A phenylalanine on a helix of the target marks a hydrophobic patch beside an exposed strand edge. The target is the tRNA threonylcarbamoyladenosine biosynthesis protein TsaE from the Patescibacteria group.

Target sequence: MARSVATKQSKTAVVIALHGNLGGGKTTFLQGFAKGLGIKEKILSPTFIIYRKFCIPKNGRSSILTNKRLFHFDCYRINKSEEILELGFKEIISNPENIVAIEWPEKIKKYLPKNFIKINFTFVDEKTREINIKT

Starting minibinder, 67 residues: MIPADGFLALIAAANPGLDITIRIDDEGRLLVRVRRDGRRRTFEPVDNSPRSRRRLERLVRRAVRRR

Computed backbone of the complex, before any changes:
Amino acid sequence: MARSVATKQSKTAVVIALHGNLGGGKTTFLQGFAKGLGIKEKILSPTFIIYRKFCIPKNGRSSILTNKRLFHFDCYRINKSEEILELGFKEIISNPENIVAIEWPEKIKKYLPKNFIKINFTFVDEKTREINIKT
Amino acid sequence: MIPADGFLALIAAANPGLDITIRIDDEGRLLVRVRRDGRRRTFEPVDNSPRSRRRLERLVRRAVRRR
């Protein structure tokens, strides 16, 4: 009967890695994701800025998750993965109040946490697209 | 067209071991499949309206809570 399961609540950020070759499709997905959290600001691709931070309002639909902030990283222009550390990335992904969505995560692969949500965007054919979400 | 609402990613984040596939067909309808522990559930295709998306989200959330 007794189960010694480590049913541990997350002590780190929810990290979402967006993979795939769909150009603007990843940012469009993030706009819908942020809207679902109740974020009213527009989510724009930060081609010149690596990340932006957004407050998640308390009246959102986050009864499943109670996170307080969304960080949107776009690593497209990162040349050396160590650049992300200078932005405080380790602290950001260590904070359980944060959701961290990362475009171009392969640019910082060695700094991704052990556990993250992988989202793959694929073209199946000319008229059909697929999104796979795997934990 | 890719769905503008990523709420299914939040459901996945709260439920470790969950694999969700969303296919968008040539009419823009959403076909969702959820897999956990080798078991699969496929939900009825829905259009991409906000109402249909919300209903689908509720159905998926209930399904993942049932063991």

That phenylalanine is Phe33. The binder lays its first helix against it, and its first strand pairs with the target strand running from Arg129 toward Thr135. All structures and effects on binding here come from computation, not experiment. Swaps are always in the binder, and each variant is compared with the running best.

Swapping leucine 10 to isoleucine and glutamate 57 to arginine leaves computed binding about the same. On the first helix, Ile10 still meets target Phe33 and Leu65 but loses Leu37. Position 57, on the second helix, has no lasting contact either way. Neither swap is kept.

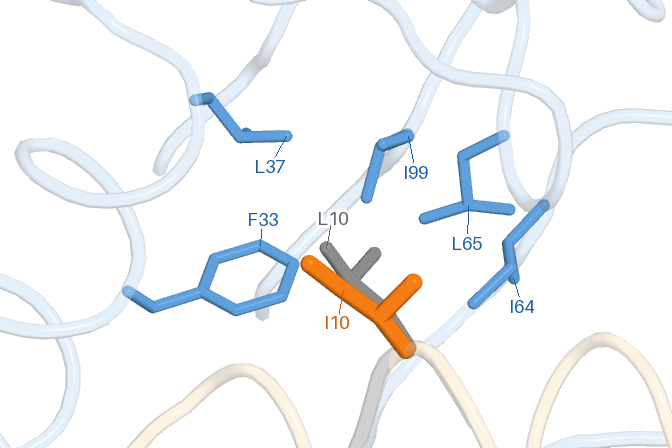
Leucine 10 to isoleucine, with the old side chain gray, the new one orange, and target residues including Phe33, Leu37 and Leu65 blue. Each close-up shows one of several predicted models, with close polar atoms joined by dashes; the discussion ignores those that don't recur across predictions.

A variant with alanine 4 to leucine, phenylalanine 7 to aspartate, isoleucine 20 to tyrosine and isoleucine 24 to arginine ranks far worse. The original isoleucines pair through their backbones with target Ile133 and Arg129. Bulk and charge may disturb that pairing, but the variant cannot be placed reliably on the target.

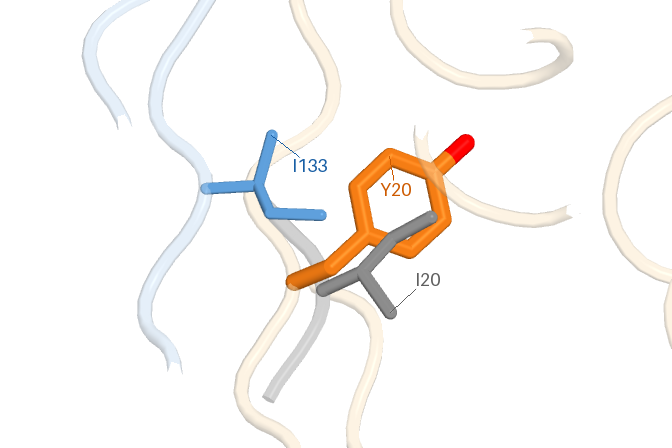
Isoleucine 20 to tyrosine, beside target Ile133.

With isoleucine 11 to glutamine and isoleucine 22 to glutamate, computed binding goes down. Position 11 still grazes target Ile64, and position 22 keeps its backbone bond to target Ile131, while binder Asp19 loses its hydrogen bond to target Asn132. A carboxylate beside hydrophobic Ile131 is a plausible cost.

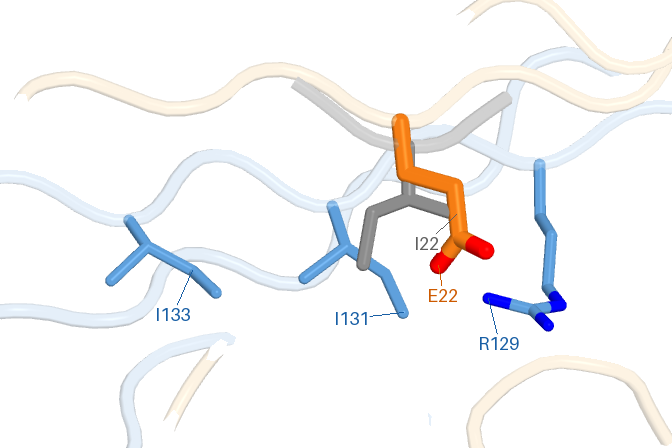
Isoleucine 22 to glutamate, with target Arg129, Ile131 and Ile133.

Combining glycine 6 to valine, leucine 18 to methionine, arginine 41 to threonine and glutamate 57 to arginine is predicted to destabilize the complex greatly. Gly6 lies close to target Gly32 and Phe33, where valine might not fit. Without a dependable model of the complex, that remains a guess.

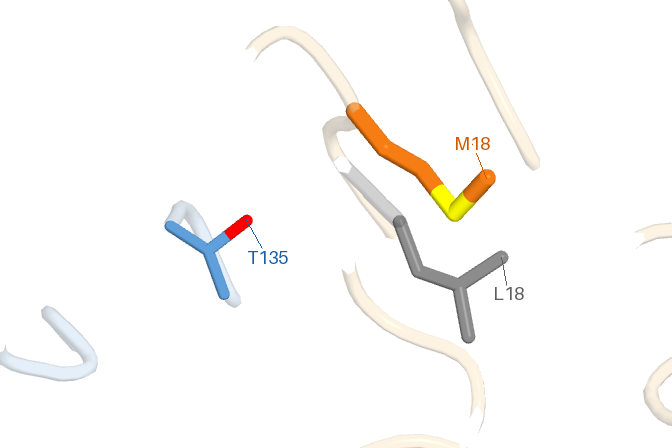
Leucine 18 to methionine, near target Thr135.

Asparagine 15 to methionine with glutamate 57 to glutamine ranks level with the running best and is not kept. Loop residue 15 gains a hydrogen bond to target Thr135 through its backbone, with no apparent benefit, and position 57 stays out of contact.

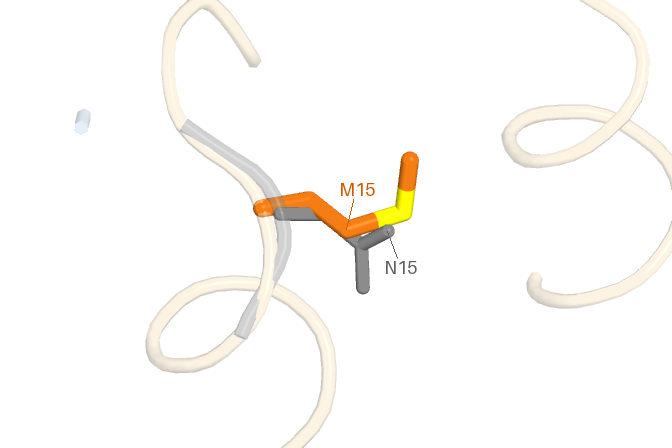
Asparagine 15 to methionine, with no target residue near enough to draw.

The variant carrying alanine 9 to tryptophan, leucine 18 to tyrosine, isoleucine 22 to leucine and aspartate 26 to tyrosine is expected to be a much weaker binder. No trustworthy placement emerges. Ala9 nestles against target Phe29 and Phe33, so an indole ring may be too large, though the other swaps could contribute.

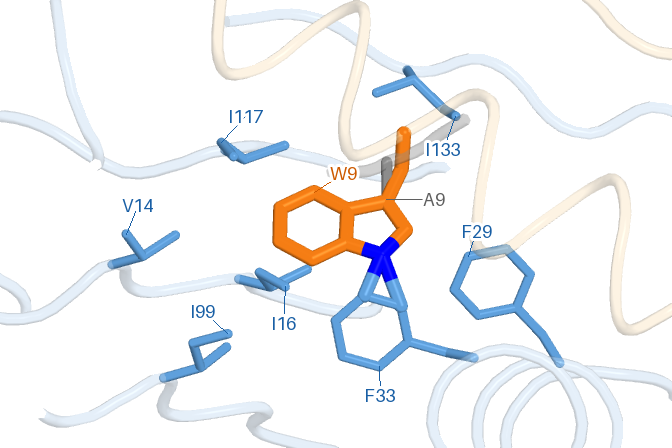
Alanine 9 to tryptophan, among target Ile16, Phe29, Phe33 and Ile133.

Changing proline 3 to arginine and valine 34 to isoleucine makes little difference by the score. Position 3 trades light contact with target Phe29 and Ile131 for a brush with Gly32, and position 34, on the second strand, stays off the target. Elsewhere, new packing may offset lost hydrogen bonds. The starting design remains the running best.

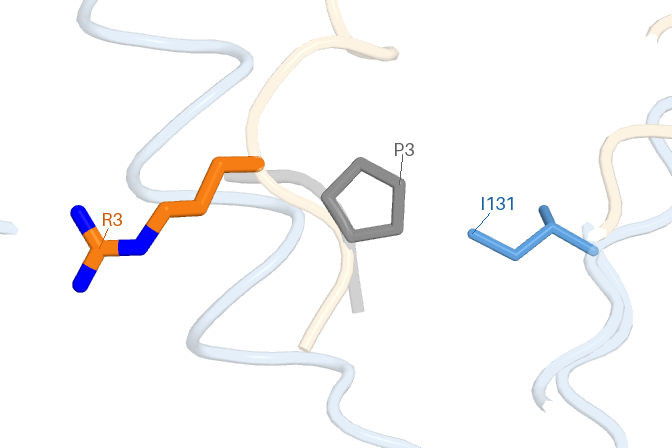
Proline 3 to arginine, with target Ile131.

Threonine 21 to isoleucine, arginine 23 to glutamate, aspartate 26 to tryptophan and arginine 54 to tyrosine together rank worse. Ile21 lacks threonine's hydroxyl and loses the hydrogen bond to target Asn132. Glu23 replaces a salt bridge to target Glu130 with a like charge. These costs seem to outweigh a new backbone bond from Trp26 to target Lys127 and a substitute bridge from binder Arg33.

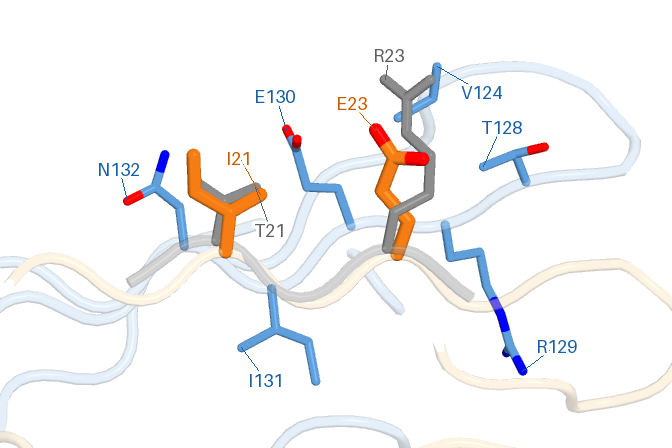
Arginine 23 to glutamate and threonine 21 to isoleucine, with target Val124, Glu130 and Asn132.

With leucine 10 to isoleucine and aspartate 19 to glutamate, computed binding goes up, and this variant becomes the running best. Ile10 keeps target Phe33, Leu37 and Leu65 and adds Gly36 and Ile64. The longer Glu19 preserves the hydrogen bond to target Asn132. Since Ile10 brings no gain alongside Arg57, the benefit may come from Glu19 or from the pair.

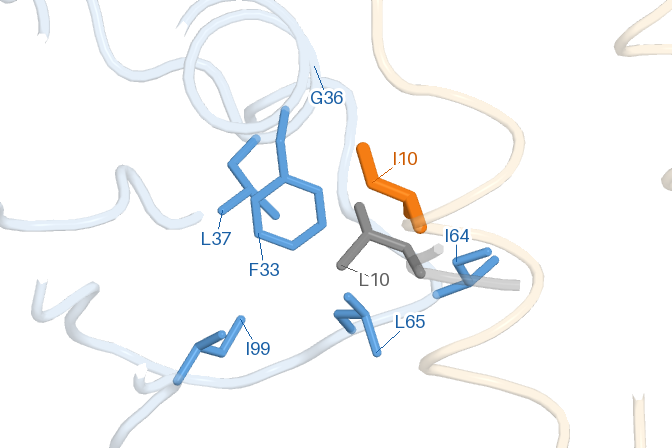
Leucine 10 to isoleucine, with target Phe33, Gly36, Leu37, Ile64 and Leu65.

A variant adding alanine 9 to valine, alanine 12 to asparagine, aspartate 26 to threonine and arginine 54 to methionine is far inferior by the score. Val9 exchanges target Phe29 for Ile16, and polar Asn12 approaches target Ile117. Binder Gly17 loses its bond to target Thr135, and Ile22 its packing against target Ile131. Larger residues at these two helix positions may unsettle the neighboring strand.

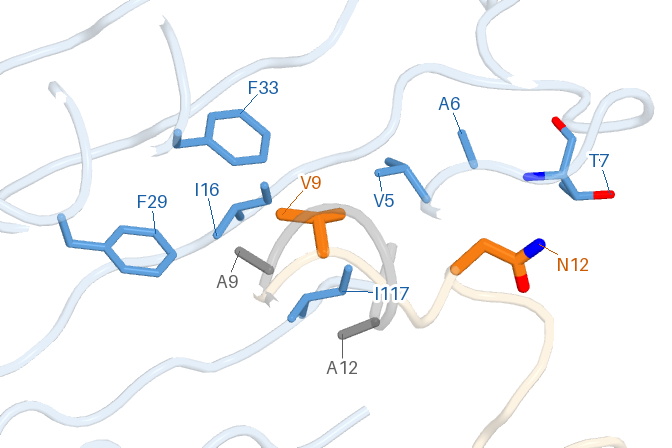
Alanine 9 to valine and alanine 12 to asparagine, with target Ile16, Phe29, Phe33 and Ile117.

Alanine 4 to glutamine, leucine 8 to lysine, isoleucine 10 to leucine and aspartate 26 to asparagine send computed binding sharply down. The binder shifts: Lys8 now lies against target Phe33 and Gly36, and position 10 leaves that patch. Leucine fits there in the starting design, so the other swaps probably drive the move.

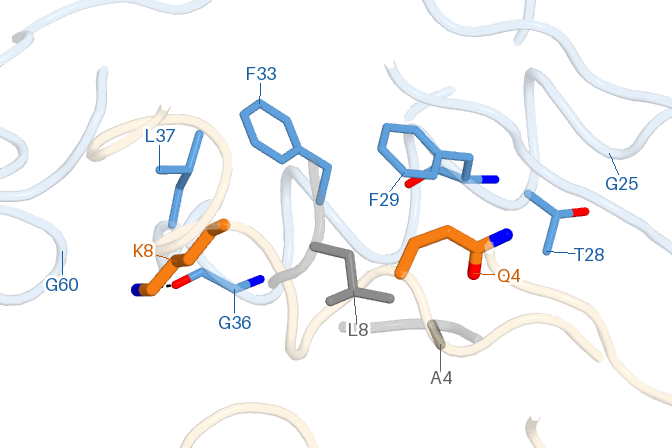
Alanine 4 to glutamine and leucine 8 to lysine, with the old binder laid onto the new pose near target Phe29, Phe33 and Gly36.

Swapping alanine 4 to phenylalanine and isoleucine 10 to threonine is predicted to destabilize the complex. Phe4 gains packing with target Phe29 and Ile131, but the smaller, polar Thr10 holds none of isoleucine's contacts. The new ring apparently cannot make up for vacating the patch around target Leu37 and Leu65.

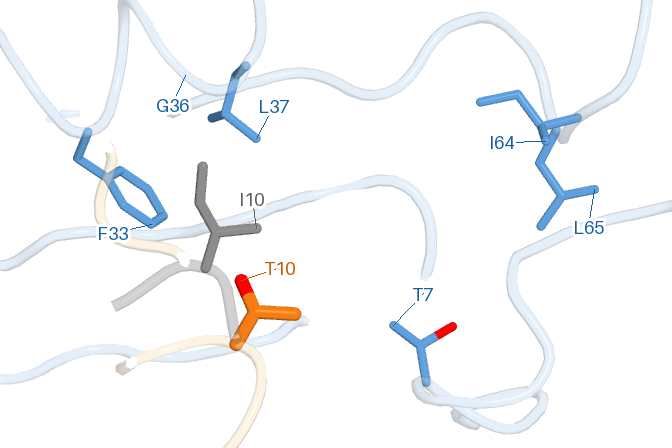
Isoleucine 10 to threonine, with target Phe33, Leu37, Ile64 and Leu65.

Leucine 18 to methionine with isoleucine 20 to valine ranks worse. Their backbone bonds to target Thr135 and Ile133 survive, and Val20 also rests against Ile133, while binder Ile22 loses its packing with target Ile131. These small changes do not clearly explain the result.

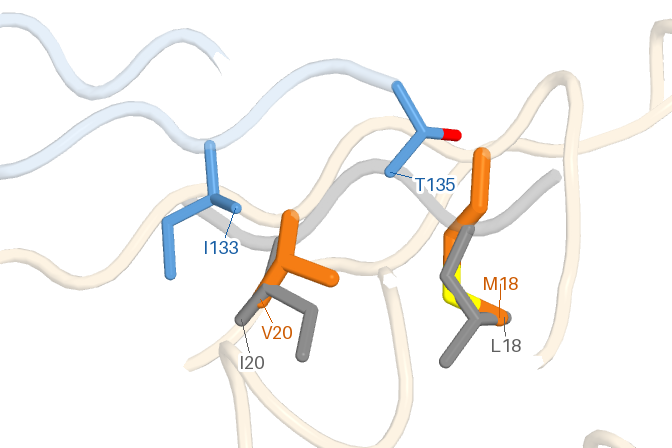
Leucine 18 to methionine and isoleucine 20 to valine, with target Ile133 and Thr135.

With isoleucine 2 to threonine, alanine 4 to glycine, leucine 18 to lysine and arginine 23 to methionine, the design ranks far worse. In the running best, Ile2 leans on target Phe29 and Ile131, and Arg23 forms the salt bridge to target Glu130. Threonine offers less hydrophobic surface, and methionine has no charge to pair. Either loss could matter, but the modelled complex is too uncertain to tell.

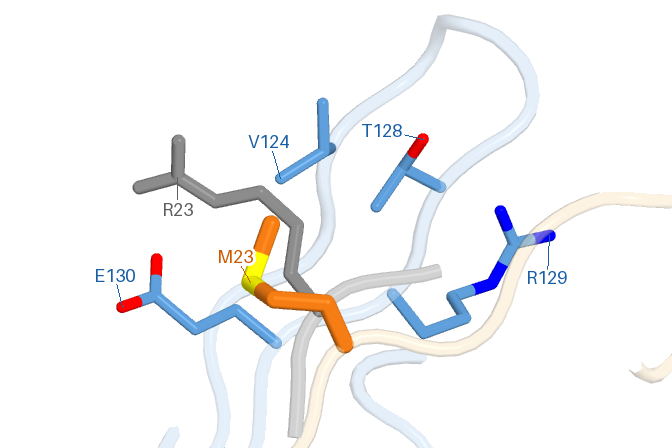
Arginine 23 to methionine, with target Val124, Thr128, Arg129 and Glu130.

The variant with phenylalanine 7 to serine, leucine 8 to valine, alanine 13 to valine and isoleucine 20 to valine is expected to be a stronger binder, and all four swaps enter the running best. Where Ala13 meets only target Leu65, Val13 also reaches Ile16, Phe33 and Ile117. Ser7 and Val8 make no lasting contact, and Val20 keeps its strand pairing. Better hydrophobic filling at position 13 is the likeliest cause, though no variant isolates it.

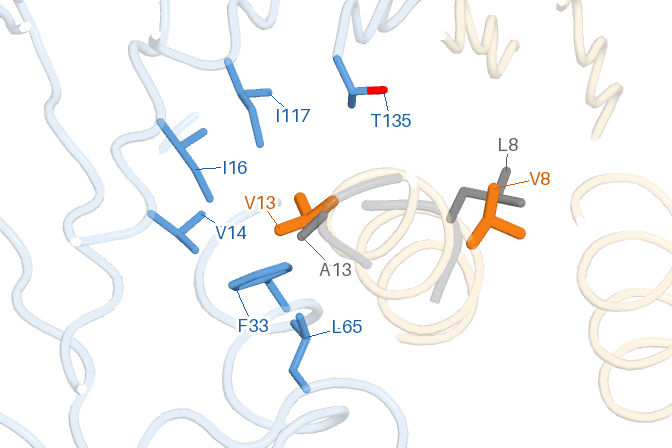
Alanine 13 to valine and leucine 8 to valine, with target Ile16, Phe33, Leu65 and Ile117.

Proline 3 to glutamate, arginine 40 to glutamate, proline 50 to arginine and valine 64 to alanine leave computed binding essentially unchanged. At the start of the first helix, Glu3 gains a salt bridge to target Lys35, while binder Val13 loses touch with target Ile16, and the two effects may cancel. The other swaps, on the third strand and second helix, form no stable contact with the target. None is carried forward.

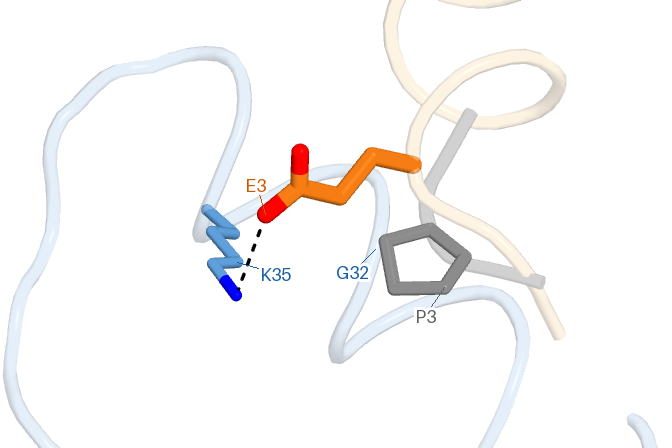
Proline 3 to glutamate, with target Gly32 and Lys35.

The best design overall carries Ser7, Val8, Ile10, Val13, Glu19 and Val20. It ranks far better than the starting design, and its interface is predicted with confidence.

Final sequence: MIPADGSVAIIAVANPGLEVTIRIDDEGRLLVRVRRDGRRRTFEPVDNSPRSRRRLERLVRRAVRRR

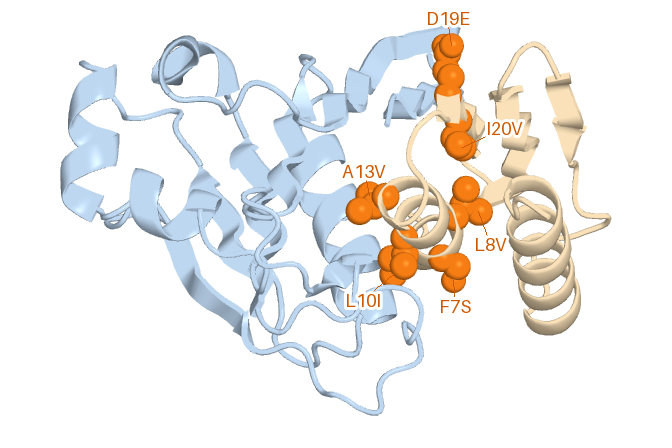
The whole final complex, with the target pale blue, the binder pale orange, and side chains that differ from the start as orange spheres.

Against this target, the predictions favor a binder that covers the hydrophobic patch with a helix and pairs a strand along the exposed edge. On the helix, they favor medium-sized aliphatic side chains at positions 10 and 13, with Ile10 against target Phe33, Leu37 and Leu65, and Val13 reaching target Ile16 and Ile117. Positions 4, 6, 9 and 12 seem best left small, since every variant that enlarges one ranks lower, although always in company with other swaps.

On the strand, the backbones of binder positions 18, 20, 22 and 24 pair with target Thr135, Ile133, Ile131 and Arg129, and the favored side chains are leucine, valine or isoleucine. The positions between them suit polar groups: Glu19 and Thr21 hydrogen-bond to target Asn132, and Arg23 balances target Glu130. The predictions argue against aromatic rings or charges at the pairing positions, a polar residue at position 10, and giving up the positive charge at position 23.